A single tryptophan, presented by a helix, stood out in a binding site otherwise built from strands and loops. The site belonged to a gamma-butyrobetaine hydroxylase-like N-terminal domain-containing protein, and the binder was an antibody Fv with a heavy chain (HC) and a light chain (LC). All structures and binding effects described here were computed, and none was measured.

Target sequence: MTTSTPNVTDLKLKRKSRILEISFDNGEQYQLTCEMLRVYSPSAEVHGHGNPKLVTHKKNVNITRIEPVGNYAVKIVFDDGHDTGLFSWQVLYDLATHQVELWEKYLARLRAEKASREPLIAMNIKYN

Starting design: VH: QVQLVQSGAEVKKPGSSVKVSCKASGGSSDIDNISWVRQAPGQGLEWMGRIITDIGFINYAQKFQGRVTITADKSTSTAYMELSSLRSEDTAVYYCARVLSDDKTFAPFLDYWGQGTLVTVSS VL: DIQMTQSPSSVSASVGDRVTITCRASQGINNHLAWYQQTPGKAPKLLIYAASTLQSGVPSRFSGSGSGTDFTLTISSLQPEDFATYYCQQSNGLLWTFGPGTKVDIK

Folding the sequences together gives this model.
């Protein structure tokens, strides 16, 4: 028997800490980092054919806006230009309720592929 | 106390647009979460849409999708609702209202309302 | 969209009467229901939110109950100033709806 997914009732962006606070109609509230949302974005760019693409260098990413899609999802626009992920209430709830496990899996994958969360830095830092 | 002060009454011709303003003032004045509601003469309340200003999150009632534009300017503490392609049935009082959420269940509600703006569309 | 109905559409009652207004949602809305009072010529006023929580400054003769699809607003002892139209409003999810209203006339 499939449990019904609760609906999102409110969204609050804590811009300085880069956290999206999500309230659901079942009385639950969760905090997800913008990085978490970015690296698990359910877009064709992230979920390429076969295995999901590892998203890197997003530690400091932030959200610029959130657009509703019908009554069941949102499109989240990130300040790195990514705007192709459709976050259904199911996706948001799954990320929120499994975030510790999913975050550890992401970190393990970064270690295995020797990749980094750190933002890419502009050239010329060495001259000073 | 929160106060929401709306722009004055307007008379418009069919096919034109109207933009109603809603300025927050008072002790906790801000426009973080604002809803727009209208009421045609002798009719009930009709929800039009809502904006969460920090993230530009805007959702509209299906009836108004494509004709209504809700915006906000945080620097002036003012929210706006613009309705285009006006028809005589758009004659109504237009209200802005602040949205709050219940502390325990996060149920949204409209705790403080502006005074209303009468928009008359006459041919 | 979630459809809201109210019953009765109007009622005439005397000062001191107990008045009960019902509101029904076309699908479950948990406790995401608010009640508003509107007197002629004025903006609506919040009475009750989260189905049963009384707004600050609202007289205790007003109470709300219900969850899911069926909700009730009760005025335990009607006063002359309670002549108004009463609206329920669901706020479950992103698309909100008002009920059609219940007009309370005082004899």
């Amino acid at each position: 028997m499939t449990t019904s997914t609760p609906n999102v009732t409110d969204l609050k962006l804590k811009r300085k800490s880069r956290i999206l606070e999500i309230s659901f109609d079942n009385g639950e509230q969760y905090q997800l980092t913008c990085e978490m949302l970015r690296v698990y974005s359910p877009s064709a760019e992230v979920h390429g054919h076969g295995n999901p693409k590892l998203v890197t260098h997003k530690k400091n990413v932030n959200i610029t806006r959130i657009e509703p899609v019908g009554n069941y999802a949102v499109k989240i626009v990130f300040d790195d230009g990514h705007d192709t992920g459709l976050f259904s209430w199911q996706v948001l709830y799954d990320l929120a309720t499994h975030q510790v496990e999913l975050w550890e899996k992401y970190l393990a994958r970064l270690r295995a592929e020797k990749a980094s969360r750190e933002p890419l830095i502009a050239m010329n830092i060495k001259y000073n | 106390q929160v106060q929401l002060v709306q722009s004055g009454a307007e008379v418009k011709k069919p096919g034109s647009s109207v933009k109603v303003s809603c300025k927050a003032s008072g002790g906790s004045s801000d426009i973080d979460n604002i809803s727009w509601v209208r009421q045609a003469p002798g009719q009930g309340l009709e929800w039009m849409g809502r904006i969460i200003t920090d993230i530009g999150f805007i959702n509209y009632a299906q009836k108004f999708q494509g004709r209504v534009t809700i915006t906000a300017d945080k620097s002036t503490s003012t929210a706006y609702m613009e309705l285009s392609s006006l028809r005589s049935e758009d004659t109504a009082v237009y209200y802005c209202a602040r949205v709050l959420s219940d502390d325990k269940t996060f149920a949204p509600f409209l705790d403080y309302w502006g005074q209303g703006t009468l928009v008359t569309v006459s041919s | 969209d979630i459809q809201m109905t109210q019953s009765p559409s109007s009622v005439s009652a005397s000062v001191g009467d107990r008045v009960t207004i019902t509101c029904r949602a076309s699908q479950g809305i948990n406790n995401h229901l608010a009640w508003y009072q509107q007197t002629p010529g004025k903006a609506p006023k919040l009475l009750i939110y989260a189905a049963s929580t009384l707004q600050s400054g609202v007289p205790s003769r007003f109470s709300g109950s219900g969850s899911g699809t069926d909700f009730t607003l009760t005025i335990s002892s009607l006063q002359p100033e309670d002549f108004a139209t009463y609206y329920c409003q669901q706020s479950n999810g992103l698309l909100w709806t008002f009920g059609p209203g219940t007009k309370v006339d005082i004899k």

Numbering runs sequentially along each chain rather than following an antibody scheme. Binder residues carry HC or LC, and unprefixed residues belong to the target. The starting design was the first lead.

## Trial 1: HC R50S + HC D54I + LC N92Y

HC R50, in CDR-H2, formed a salt bridge with D10 and hydrogen-bonded to the T9 backbone. Nearby, HC D54 made a backbone hydrogen bond to R15, while LC N92, in CDR-L3, hydrogen-bonded to N7 and D25. Adding these substitutions was predicted to weaken binding.

The variant could not be placed confidently, so its contacts were unknown. Serine cannot replace arginine's charge or reach, which was one plausible cost among simultaneous changes.

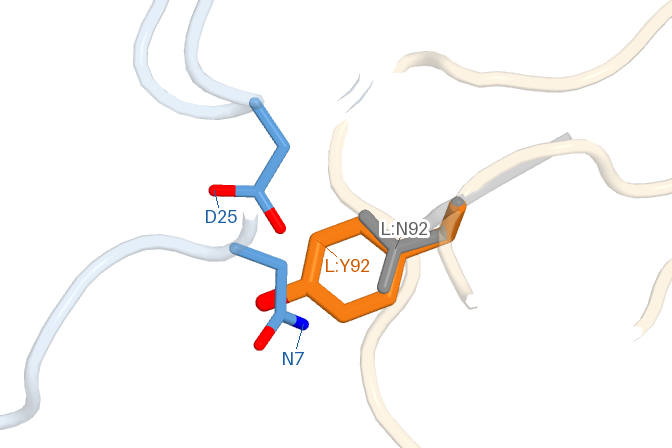
LC N92Y is overlaid on the lead's pose near N7 and D25, with the old side chain gray, the new one orange and target residues blue. Throughout, dashed lines are the polar contacts of just the one model drawn; the text counts only contacts that most of the models share.

## Trial 2: HC N59H

HC N59, in CDR-H2, rested against P68. For this variant, the predicted strength of binding shrank.

No reliable pose emerged. The larger histidine ring may have fitted poorly beside the rigid proline.

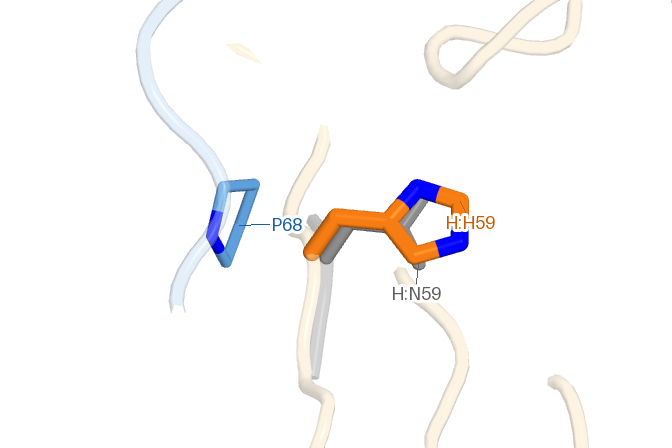
HC N59H is shown with P68.

## Trial 3: HC I55P + HC G56R + HC N59H

HC I55 packed against the hydrophobic strand residues L11, L13 and I66, and its backbone hydrogen-bonded to that of I66. HC G56 only grazed I66, and HC N59 lay against P68. The computed outcome was a strongly destabilized complex.

The binding geometry was unresolved. Proline lacks an amide hydrogen and restricts the backbone, while replacing glycine removes flexibility, so CDR-H2 may have been distorted. HC N59H had also been unfavorable alone.

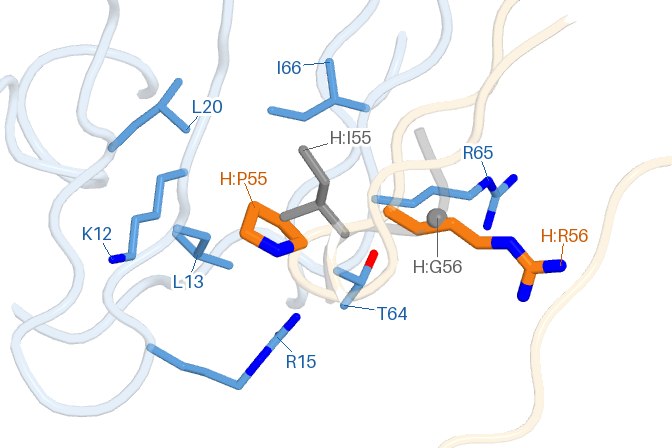
HC I55P + HC G56R is overlaid on the lead's pose near L13, R15, R65 and I66.

## Trial 4: HC F57W + HC K104E + LC N30L

HC F57 covered a hydrophobic patch formed by L11, I66, P68 and V74. HC K104, in CDR-H3, brushed G27, and LC N30, in CDR-L1, hydrogen-bonded to the D25 backbone. The prediction was a large loss of affinity.

The model found no convincing placement. Tryptophan may have crowded the patch, and a leucine side chain cannot hydrogen-bond, but neither effect was separated from the charge reversal.

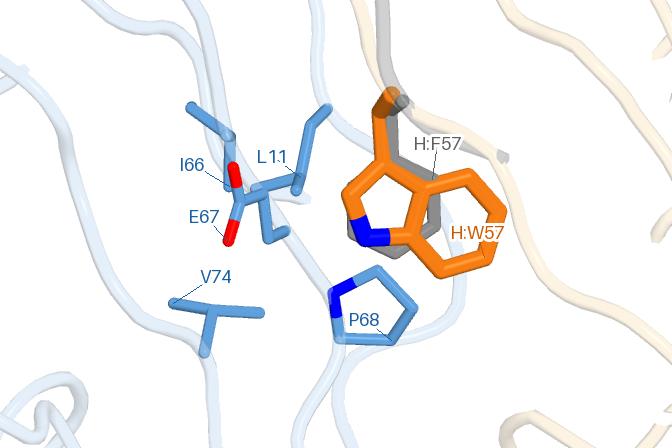
HC F57W is overlaid on the lead's pose among L11, I66, P68 and V74.

## Trial 5: LC H32S

LC H32, in CDR-L1, packed against T9 and D25. With serine there, the binder's predicted affinity ranked far below that of the current lead.

The pose was uncertain, but this substitution stood alone. Serine was probably too short to fill the space between the binder loop and those residues.

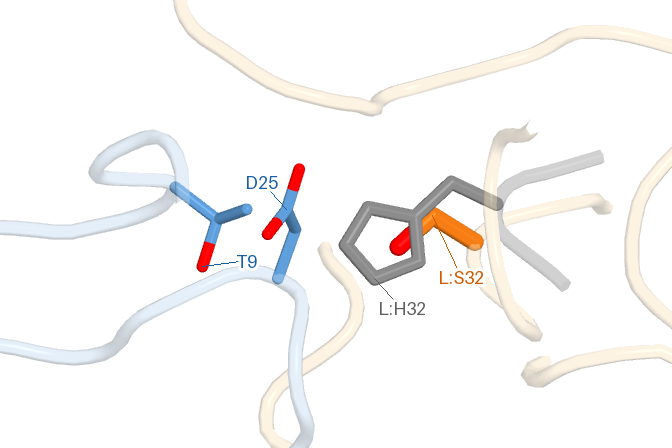
LC H32S is shown with T9 and D25.

## Trial 6: LC N92G + LC L94F + LC L95Y

In CDR-L3, LC N92 hydrogen-bonded to N7 and D25, LC L94 leaned on the helix tryptophan W89, and LC L95 touched N71. According to the model, the combination likely enhanced binding, and it became the current lead.

LC G92 gave up the hydrogen bonds and kept only glancing contact. LC F94 spread across V8, T9, D10, L11 and W89. LC Y95 still packed on N71 and added a hydrogen bond to the G70 backbone, something leucine's side chain cannot offer. Elsewhere, HC S101 gained a hydrogen bond to D10. The new contacts may have outweighed those lost, although no single substitution could take the credit.

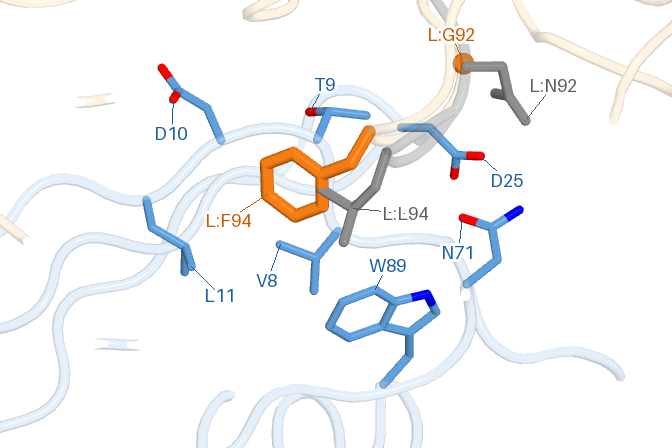
LC L94F + LC N92G is shown with V8, T9, D10, L11, D25 and W89.

## Trial 7: HC F57M + HC I58P + LC F94V

HC F57 lay on its hydrophobic patch, now also touching E67, and HC I58 scarcely reached P68. LC F94 spanned V8 through L11 and W89. These substitutions were expected to make binding much weaker.

No dependable pose was obtained. Flexible methionine may have replaced the flat ring poorly, proline may have bent CDR-H2, and valine offered little reach.

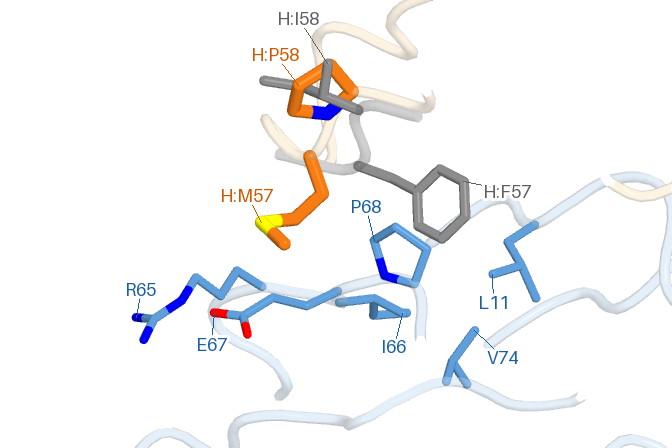
HC F57M + HC I58P is overlaid on the lead's pose near L11, I66, P68 and V74.

## Trial 8: HC I55W + HC S101H + LC G92D

HC I55 sat among L11, L13 and I66, HC S101 hydrogen-bonded to D10 from CDR-H3, and LC G92 lightly touched N7, T9 and D25. The variant's modelled binding strength fell sharply.

Its contacts could not be established. Tryptophan and histidine may both have been too bulky, and the new aspartate would have placed a negative charge near acidic D25.

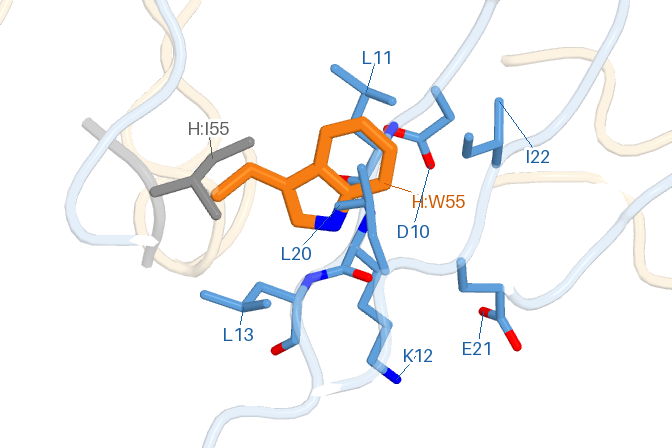
HC I55W is overlaid on the lead's pose near L11, L13, L20 and I22.

## Trial 9: HC F106H + LC F94G + LC Y95L

HC F106, in CDR-H3, lay across S23, G27, E28 and Q29. LC F94 packed between W89 and the V8 to L11 stretch, and LC Y95 engaged G70 and N71. The predicted result was a far less stable complex.

The model could not settle on a pose. Losing both the side chain beside W89 and the hydroxyl near G70 may have loosened CDR-L3, leaving the histidine's own effect unknown.

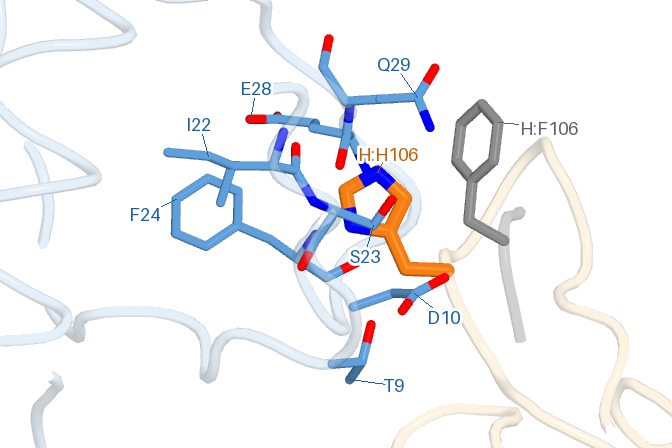
HC F106H is overlaid on the lead's pose near S23, F24, E28 and Q29.

## Trial 10: HC I55A + HC F106Y + LC F94T

HC I55 packed on L11, L13 and I66, HC F106 on S23 and G27 through Q29, and LC F94 on W89 and V8 through L11. A large loss of affinity was predicted.

The placement was unreliable. Alanine and threonine both supplied less nonpolar surface at hydrophobic contacts, a likely cost that obscured any effect of the tyrosine.

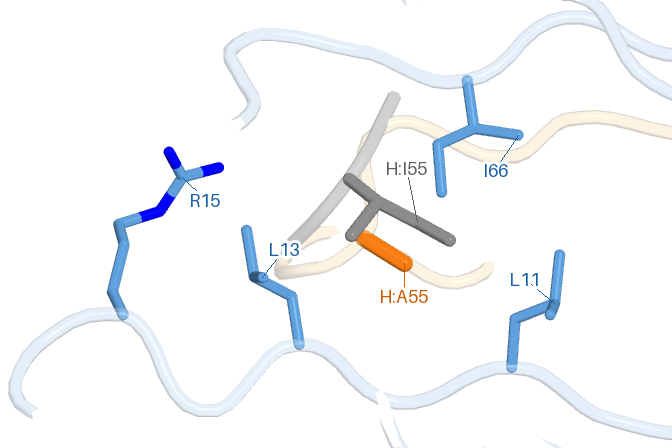
HC I55A is overlaid on the lead's pose beside L11, L13, R15 and I66.

## Trial 11: HC I58T

HC I58 made only marginal contact with P68. With threonine there, the design was predicted to rank far below the current lead as a binder.

There was no trustworthy pose, and so slight a contact did not explain the result. Isoleucine may instead have supported the shape of CDR-H2.

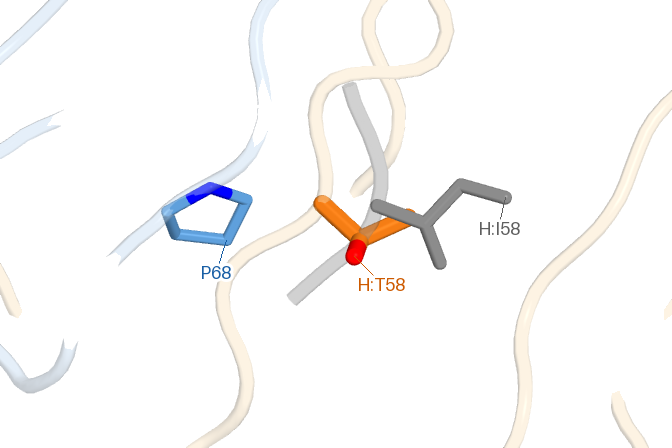
HC I58T is shown with P68.

## Trial 12: HC I55V + HC F57R + LC G92N

HC I55 and HC F57 together covered the hydrophobic surface around L11 and I66, while LC G92 skimmed N7, T9 and D25. The model suggested that this set greatly diminished binding.

No confident arrangement was found. Asparagine had been accommodated in the starting design, so suspicion fell more on the shorter valine and especially on arginine, which brought charge to a nonpolar patch.

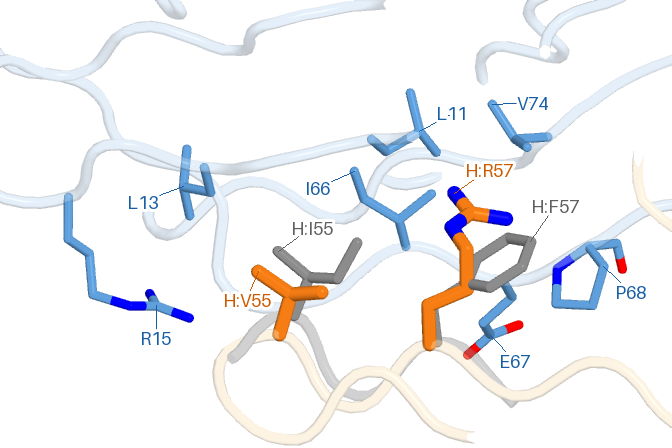
HC F57R + HC I55V is overlaid on the lead's pose among L11, L13, I66, P68 and V74.

## Trial 13: LC F94L

LC F94 contacted V8, T9, D10, L11 and W89. Restoring leucine was predicted to tighten binding, and the variant became the current lead, retaining LC G92 and LC Y95.

LC L94 touched only V8, T9 and W89. HC F106 also lost its packing on S23, and LC H32 lost its packing on T9 and a hydrogen bond to the D25 backbone. These losses did not explain the gain. The comparison did suggest that trial 6 owed its improvement to the other CDR-L3 substitutions.

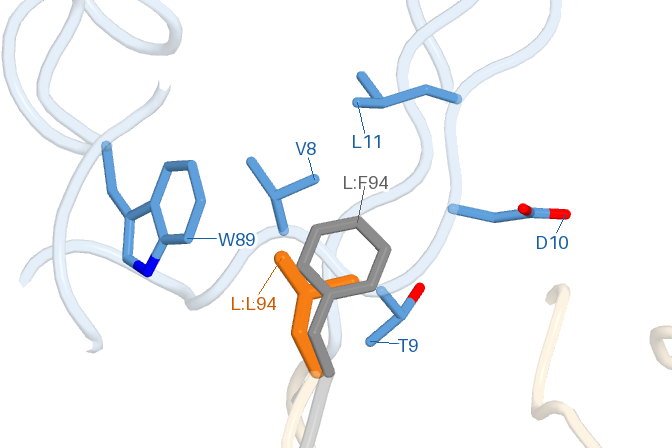
LC F94L is shown with V8, T9, D10, L11 and W89.

## Trial 14: HC R50F + HC D54T + LC L94F

HC R50 paired with D10 and the T9 backbone, HC D54 made its backbone hydrogen bond to R15, and LC L94 packed on V8, T9 and W89. For this variant, computed binding strength dropped steeply.

The pose was indeterminate. LC F94 had been compatible with a well-defined complex before, which pointed toward the HC substitutions. As in trial 1, the D10 salt bridge became impossible, but HC D54 changed on both occasions too.

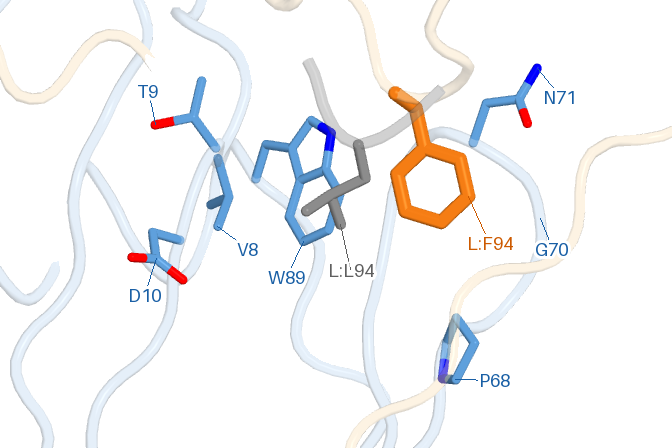
LC L94F is overlaid on the lead's pose near V8, T9, D10, N71 and W89.

## Trial 15: HC F106H + LC H32R + LC L94F

HC F106 now rested on E28 and Q29, LC H32 on D25, and LC L94 on V8, T9 and W89. The predicted outcome was a more stable complex, making this the current lead.

HC H106 packed on Q29 and hydrogen-bonded to it. LC R32 packed on D25 and hydrogen-bonded to the backbone of F24 and D25, while LC F94 regained D10 and L11. HC R50 lost its hydrogen bond to T9, and HC P108 its packing there. Arginine's reach and positive charge plausibly suited the acidic D25 loop, and histidine suited the polar Q29, though neither was tested alone.

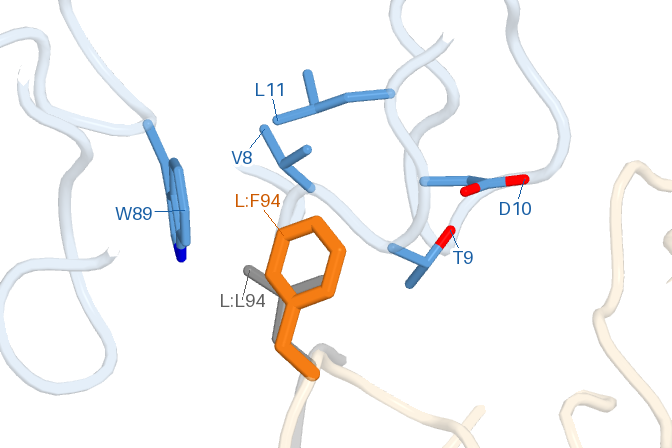
LC L94F is shown beside V8, T9, D10, L11 and W89.

## What the predictions favored

The trial 15 design was the best overall, with a confidently modelled interface and predicted binding far better than at the start. It carried HC F106H + LC H32R + LC N92G + LC L94F + LC L95Y.

Final design: VH: QVQLVQSGAEVKKPGSSVKVSCKASGGSSDIDNISWVRQAPGQGLEWMGRIITDIGFINYAQKFQGRVTITADKSTSTAYMELSSLRSEDTAVYYCARVLSDDKTHAPFLDYWGQGTLVTVSS VL: DIQMTQSPSSVSASVGDRVTITCRASQGINNRLAWYQQTPGKAPKLLIYAASTLQSGVPSRFSGSGSGTDFTLTISSLQPEDFATYYCQQSGGFYWTFGPGTKVDIK

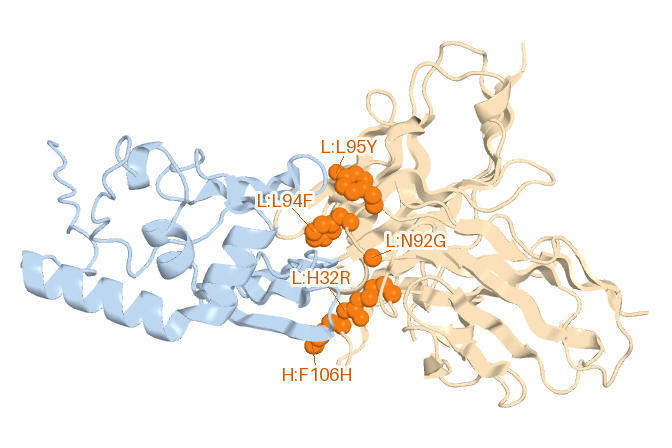
The whole final complex is shown with the target pale blue, the binder pale orange and side chains that differ from the start as orange spheres.

The predictions favored keeping CDR-H2 intact. HC I55 and HC F57 supplied branched and aromatic hydrophobic side chains for L11, L13, I66, P68 and V74, HC R50 supplied a positive charge for D10, and HC D54 made a backbone hydrogen bond to R15. These positions were changed only in combinations, whereas HC I58T and HC N59H were each unfavorable alone.

Around that core, the model favored hydrogen-bonding side chains: LC N30 and the long LC R32 at the D25 backbone, HC H106 at Q29, and LC Y95 at G70, accompanied by the small LC G92. Beside W89, LC position 94 suited a sizeable hydrophobe, with leucine ahead of phenylalanine in the only isolated comparison.

The changes to avoid, on these predictions, were a short side chain at LC 32 and, less certainly, small residues at LC 94, prolines in CDR-H2, loss of the charge facing D10, and resizing or charging the residues over the hydrophobic patch.